The target is an Agenet domain-containing protein from Solanoideae.

Target sequence: MNFPSRGLVESQHKLSFEVGDNIEVLCQDSGMKGCWFRCKVLQVSEKCLKVQYDDILDCDGPEKLEEWISSNRVASPDKLGIRCIGRLTVRPQLLEDSSDYSIEVGAAVDAWWSDGWWEGVVAEYDVFGSGHLHVYFPGENRISEIQRKNVRISRDWMDDKWVEVKGKKGIRSFINSSLTNVSSSASKSQGTAKI

Starting nanobody: EVQLVESGGGLVQPGGSLTLSCAASGFTVDDYTTAWYRQAPGKKRELVAGIRGLDYTRYMDSVKGRFTISRDNAKNSVYLQMNSLRAEDTAVYYCATKLDGPPDTRYSEDDLLWGQGTLVTVSS

Backbone model:
Amino acid sequence: MNFPSRGLVESQHKLSFEVGDNIEVLCQDSGMKGCWFRCKVLQVSEKCLKVQYDDILDCDGPEKLEEWISSNRVASPDKLGIRCIGRLTVRPQLLEDSSDYSIEVGAAVDAWWSDGWWEGVVAEYDVFGSGHLHVYFPGENRISEIQRKNVRISRDWMDDKWVEVKGKKGIRSFINSSLTNVSSSASKSQGTAKI
Amino acid sequence: EVQLVESGGGLVQPGGSLTLSCAASGFTVDDYTTAWYRQAPGKKRELVAGIRGLDYTRYMDSVKGRFTISRDNAKNSVYLQMNSLRAEDTAVYYCATKLDGPPDTRYSEDDLLWGQGTLVTVSS
């Protein structure tokens, strides 16, 4: 949302979210890079949000995980170079229904995998109608087989609006180069699928 | 059919080590979050360790540095390596996996698949 330009922006807390809002929070930790977690805003302060994670299993007891996060942290640059520079790690919940979309190789998607929406690119389209796609996750440099119903069209949140994320032409060539560079012991993961 | 089967529990002396296994069938363990919980007599069940994503791990404070959670995708199994065991670690240990996923539902505890548990006894 654009405020009137009256010179009070520095004295205002730039609140983009309110208590009760459903939001997504980008994880940038090794092992979860590129995963958007669904959250609810519990409290708002000057530069932080207290959030409750909707989908995290591994938390203490039956209570959902809660934590304070920055509301204005800039996401790390995208390894594929297809994401907006300067986008934040917090955004509204993406509610677009993508079930009827034609999804092609190279399309930018989010895939529901391991308790979150993981940013990815379609590396292979299902040839026999099994309902599966092979999705490359650049954040962790892996490929997984994902059911189409668990895939949505990916967007970026920038300047208070949803913007298109263009796909990656030549994604297979990129993957082959990237997996070759990572096949050494750079990660703990041993079961990552490869093209 | 989907299931989780725990094994590796037993009697061990304080300071000893034990490895718990959680074998999954009917699904690929690497695609889901798996966690170890424990319940001691007269106490509430508590999270011990979790693993998700590409080996993103989480531990309760009292086991950090002593316990290690890991996965072996070739055996479709999750492990809990327990070192420097203490009497307070005595409990039934359970593994759990969340198998449901969006796009149309939020997480609920009712969505968990549980194993039957394996007893760990640490006695002096």

Every structure and outcome here is a model's prediction; none comes from an experiment.

## Candidate 1: G101S

What does G101S, in the binder's CDR3 loop, do to the starting design?

Prediction: The effect is negative, so the start remains the parent. G101 only grazes target W112, yet with serine the model cannot place the binder reliably. That faint contact does not explain the loss.

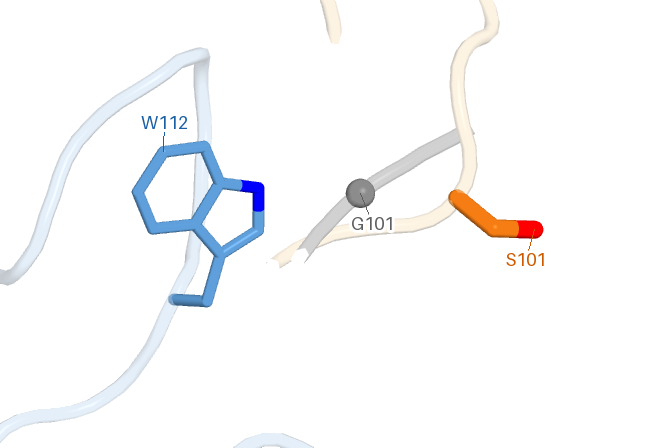
G101S beside target W112, with the old side chain gray, the new one orange and target residues blue. The close-ups each come from a single predicted structure, whose polar contacts are dashed; the text counts only contacts that most of the models share.

## Candidate 2: T33P/L54F/P102S

How does T33P/L54F/P102S fare, with mutations in CDR1, CDR2 and CDR3 respectively?

Prediction: Binding is improved in the model, and this becomes the parent. F54 keeps leucine's contacts and adds packing against target G31, W118 and F137, plausibly because a ring suits this aromatic patch. P33 trades threonine's hydrogen bond to target D115 for packing against target S114 and D115, while S102 gives up proline's fit against target W112 and W117. The whole binder also shifts, so no single mutation can take the credit.

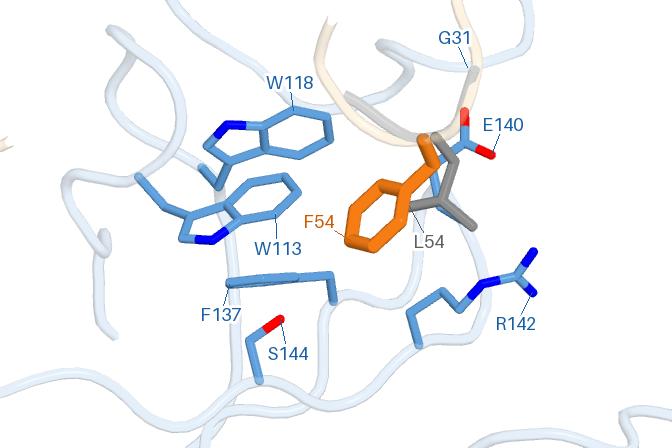
L54F among target G31, W113, W118, F137, E140 and R142.

## Candidate 3: R52L

What happens when R52L removes a charge from CDR2?

Prediction: The calculation strongly disfavors it. The parent's R52 lies against target M32, and the leucine variant has no dependable binding mode. A long, positive side chain may suit the nearby target D58 and D115.

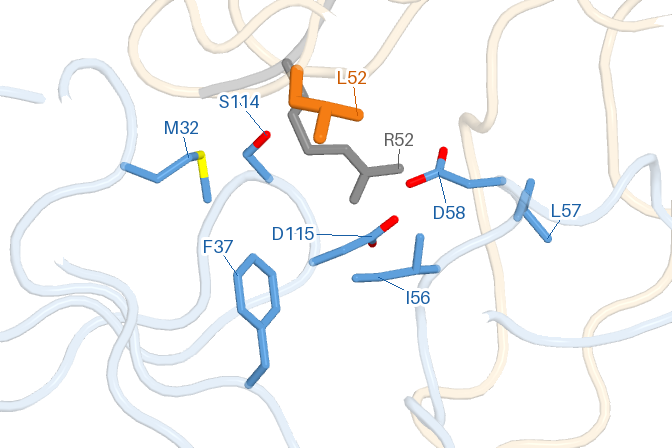
R52L overlaid on the parent's pose, near target M32, D58 and D115.

## Candidate 4: G53I/Y56F

What if G53I/Y56F makes CDR2 more hydrophobic?

Prediction: Expected binding is sharply reduced. In the parent, the G53 backbone hydrogen-bonds to target S114, and Y56 rests on target D29, G31 and M32. The candidate's placement is uncertain; crowding at 53 or the missing hydroxyl at 56 could be responsible.

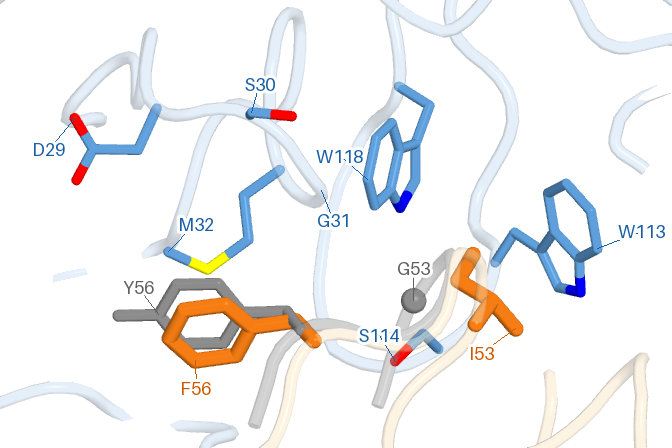
G53I/Y56F with target D29, G31, M32 and S114.

## Candidate 5: K98R/S102Y

How do the larger CDR3 side chains of K98R/S102Y compare with the parent's?

Prediction: The calculation favors the pair, which is carried forward. R98 keeps lysine's salt bridge to target D115 and adds a hydrogen bond to the backbone of target D55, as arginine's branched tip can serve several partners. Y102 reaches target K149, and the binder's G101 backbone gains a hydrogen bond to target W112. Either mutation could account for the gain.

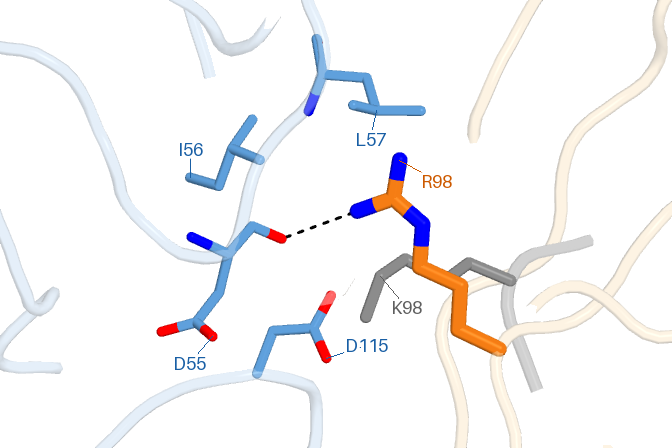
K98R beside target D55, I56, L57 and D115.

## Candidate 6: R52I/P103G

What follows from R52I/P103G, in CDR2 and CDR3?

Prediction: The effect is strongly negative, and the model settles on no arrangement. In this parent, R52 forms a salt bridge with target D115, which isoleucine cannot make. P103 nestles against target W112 and W117, so glycine probably costs both packing and loop stiffness.

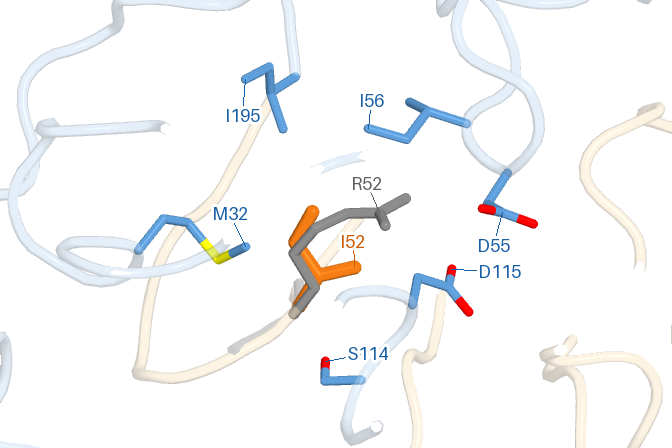
R52I overlaid on the parent's pose, near target M32, I56 and D115.

## Candidate 7: Y102F/P103F

Does CDR3 suit adjacent phenylalanines, as in Y102F/P103F?

Prediction: Computed binding is greatly reduced. The parent's Y102 meets target K149, while P103 touches the tryptophans and hydrogen-bonds through its backbone to target R38. The candidate yields no trustworthy complex, so a changed loop shape is only a possible cause.

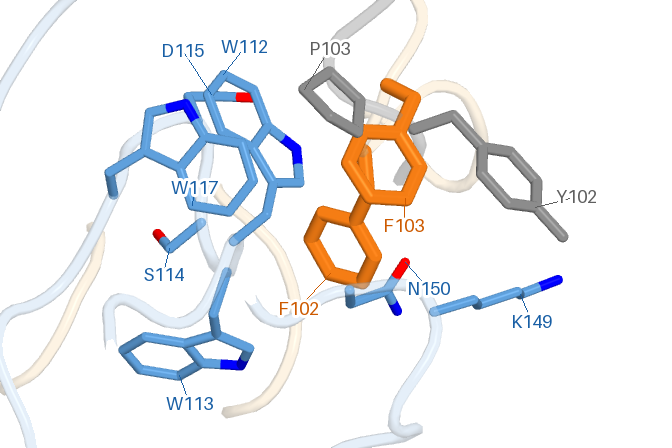
Y102F/P103F near target W112, W117 and K149.

## Candidate 8: R52L/G101N

Where does R52L/G101N stand against the parent?

Prediction: It is heavily disfavored, with no reliable docked position. Leucine cannot keep R52's salt bridge to target D115, and asparagine adds bulk where the G101 backbone bonds to target W112. R52L was damaging alone, so this says little about G101N.

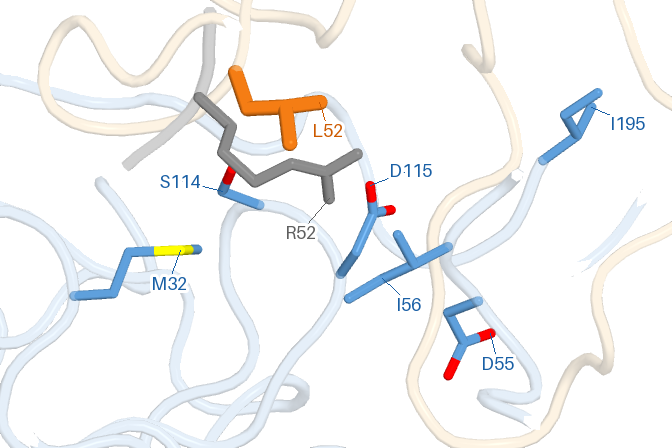
R52L near target M32, I56 and D115.

## Candidate 9: R98Y/E109F

What if R98Y/E109F swaps two CDR3 charges for aromatic rings?

Prediction: A large negative effect results, and the binding geometry is unresolved. R98 links target D55 and D115, whereas E109 just brushes target L57. Losing a positive charge between two aspartates is the likelier cause, though this pair cannot establish it.

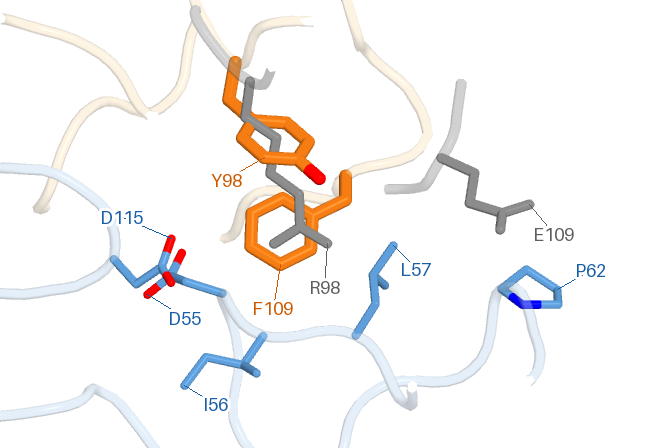
R98Y/E109F with target D55, L57 and D115.

## Candidate 10: D30E/G101S

How does the parent respond to D30E/G101S, in CDR1 and CDR3?

Prediction: The effect is positive, giving a new parent. D30 only skimmed target W113, but the longer E30 reaches a salt bridge with target R142. S101 adds side-chain hydrogen bonds to target W112 and D115. Elsewhere, binder D31 regains a backbone bond to target S114, and binder R52 loses its salt bridge.

G101S alone was disfavored in the starting design. Its value may depend on the surrounding loop, or D30E may outweigh a cost.

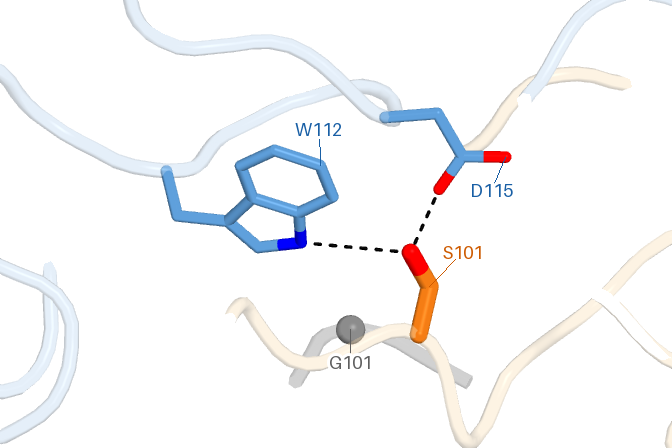
G101S beside target W112 and D115.

## Candidate 11: R52K/Y107R

What comes of R52K/Y107R, which keeps a positive charge in CDR2 and adds one to CDR3?

Prediction: Modelled binding is much reduced. K52 still touches target M32, but R107 leaves tyrosine's partners, target L57 and K64, for target D54 and D55. Binder D31, Y56 and D61 lose hydrogen bonds, and binder R106 approaches the like-charged target R38. The disturbance is widespread and cannot be assigned to one mutation.

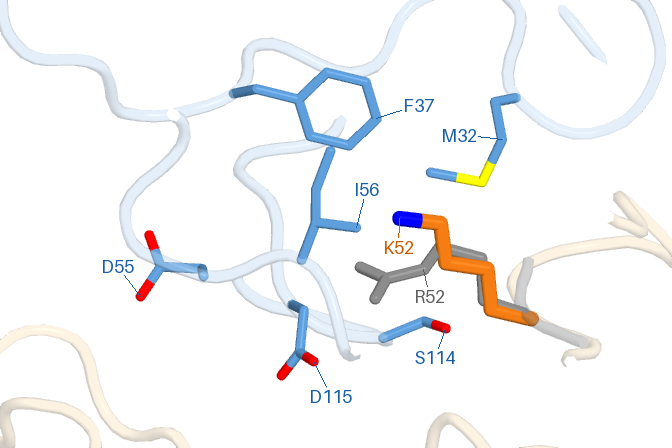
R52K near target M32, D55 and D115.

## Candidate 12: G53K/P103W

Is there room for G53K/P103W, in CDR2 and CDR3?

Prediction: The calculation strongly disfavors it and finds no convincing fit. Both parent residues are compact and use backbone hydrogen bonds, G53 to target S114 and P103 to target R38. Large side chains may prevent that close approach.

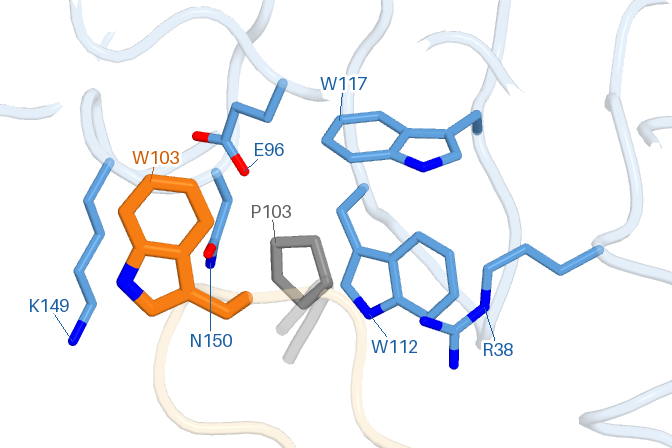
P103W overlaid on the parent's pose, near target R38, W112 and W117.

## Candidate 13: R52I

What does R52I do by itself?

Prediction: Its effect is strongly negative. Isoleucine lies against target M32 just as arginine does, so the contacts leave the drop unexplained. Together with R52L, it suggests that hydrophobic packing alone is insufficient beside this acidic part of the target.

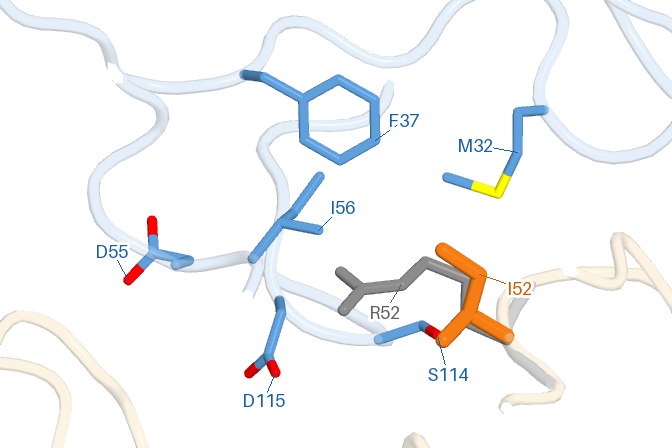
R52I with target M32, D55 and D115.

## Candidate 14: P33V/R52L/S101G

How does P33V/R52L/S101G, spanning all three loops, compare?

Prediction: Binding is expected to be far weaker, and no clear pose emerges. The mutations replace the proline against target S114 and D115, the arginine against target M32, and the hydroxyl bonded to target W112 and D115. R52L alone could be enough to explain it.

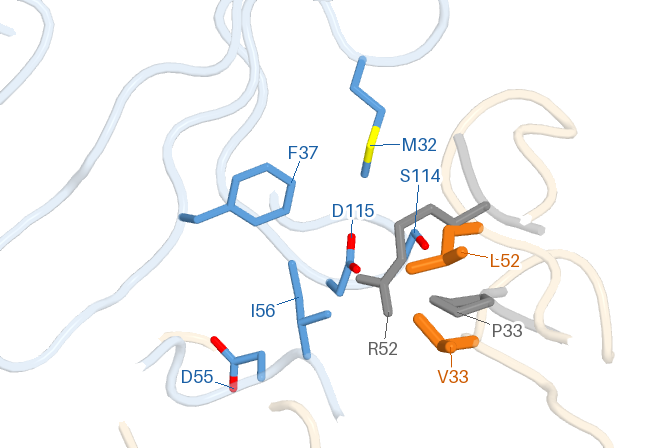
P33V and R52L near target M32, S114 and D115.

## Candidate 15: Y102S

What happens when Y102S returns this CDR3 position to serine?

Prediction: Computed binding is improved, and the candidate becomes the parent. Tyrosine's packing against target K149 gives way to glancing contacts with target R38, W112 and N150. Contacts do not explain the gain; perhaps a small residue lets the loop settle more easily. It also hints that K98R drove candidate 5.

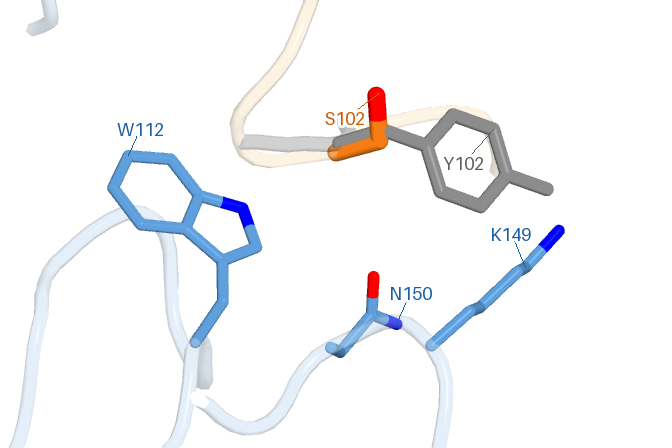
Y102S beside target W112, K149 and N150.

## Candidate 16: G53V/S102M

What does G53V/S102M do by enlarging two small loop residues?

Prediction: The pair is strongly disfavored. V53 packs against target W113, S114 and W118, and M102 reaches target K149, but binder D31 loses its packing and original hydrogen bonds at target W113 and S114, gaining only a backbone bond to the former. The new packing may come at CDR1's expense.

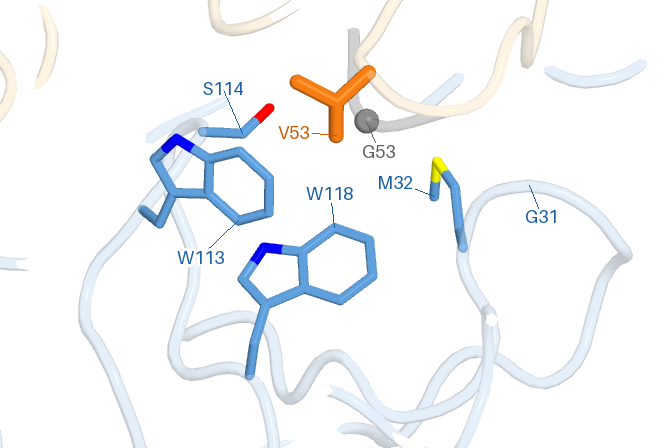
G53V among target W113, S114 and W118.

## Candidate 17: P103L/T105Y

How does CDR3 take to P103L/T105Y?

Prediction: Modelled binding falls steeply. L103 retains proline's contacts, but Y105 loses threonine's backbone hydrogen bond to target R38, and binder R52 loses its bond to the backbone of target D55. This points toward T105Y without clearing P103L.

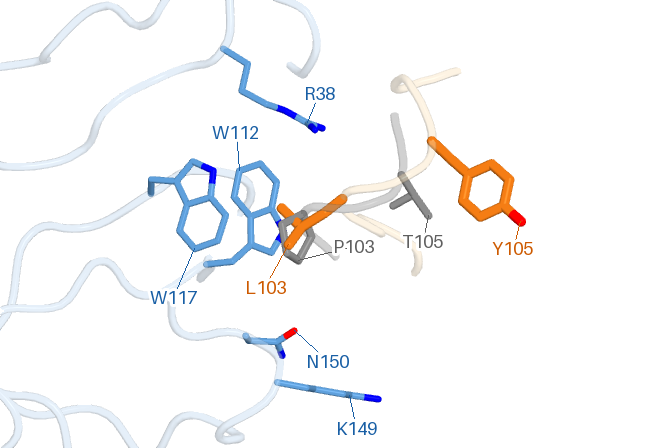
P103L/T105Y near target R38, W112 and W117.

## Candidate 18: R106S

Does removing a CDR3 charge with R106S matter?

Prediction: Expected binding is essentially unchanged, and the parent stays. Neither residue makes a lasting contact with the target, which fits the neutral result.

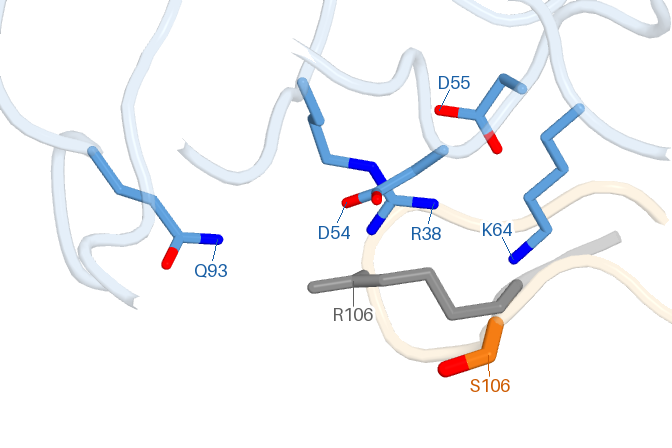
R106S with target R38, D54 and D55.

## What the target wants

Candidate 15 is the best overall, predicted to be far better than the start. It carries D30E/T33P/L54F/K98R/G101S/P102S, and its interface is modelled with confidence.

Final sequence: EVQLVESGGGLVQPGGSLTLSCAASGFTVEDYPTAWYRQAPGKKRELVAGIRGFDYTRYMDSVKGRFTISRDNAKNSVYLQMNSLRAEDTAVYYCATRLDSSPDTRYSEDDLLWGQGTLVTVSS

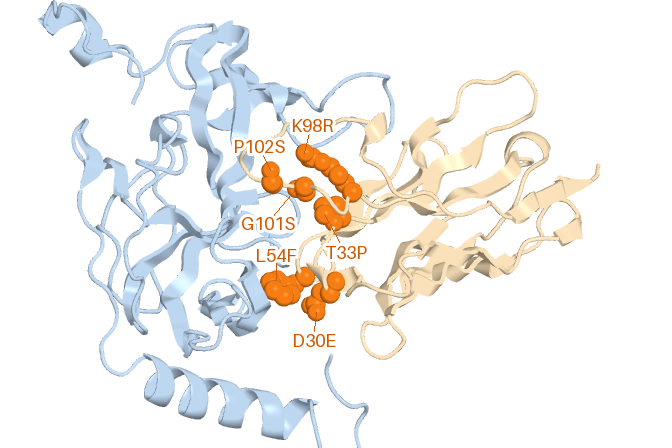
The final complex, with the target pale blue, the binder pale orange and side chains that differ from the start as orange spheres.

The predictions favor rings against the target's aromatic patches: binder F54 on target W113, W118 and F137, and binder P103 on target W112 and W117. Binder P33, Y56 and Y107 extend the packing. Around it, the favored design matches charges, with E30 facing target R142 and R98 bridging target D55 and D115, while binder D31, S101 and T105 supply hydrogen bonds. Most of these preferences rest on combined mutations.

Single mutations support keeping arginine at binder position 52 and choosing serine over tyrosine at 102, while 106 tolerates serine. The calculations argue against leucine or isoleucine at 52, and every candidate that replaces binder G53 or P103 is strongly disfavored, though always alongside another mutation. Added bulk near the backbone hydrogen bonds appears best avoided, even when it brings new contacts.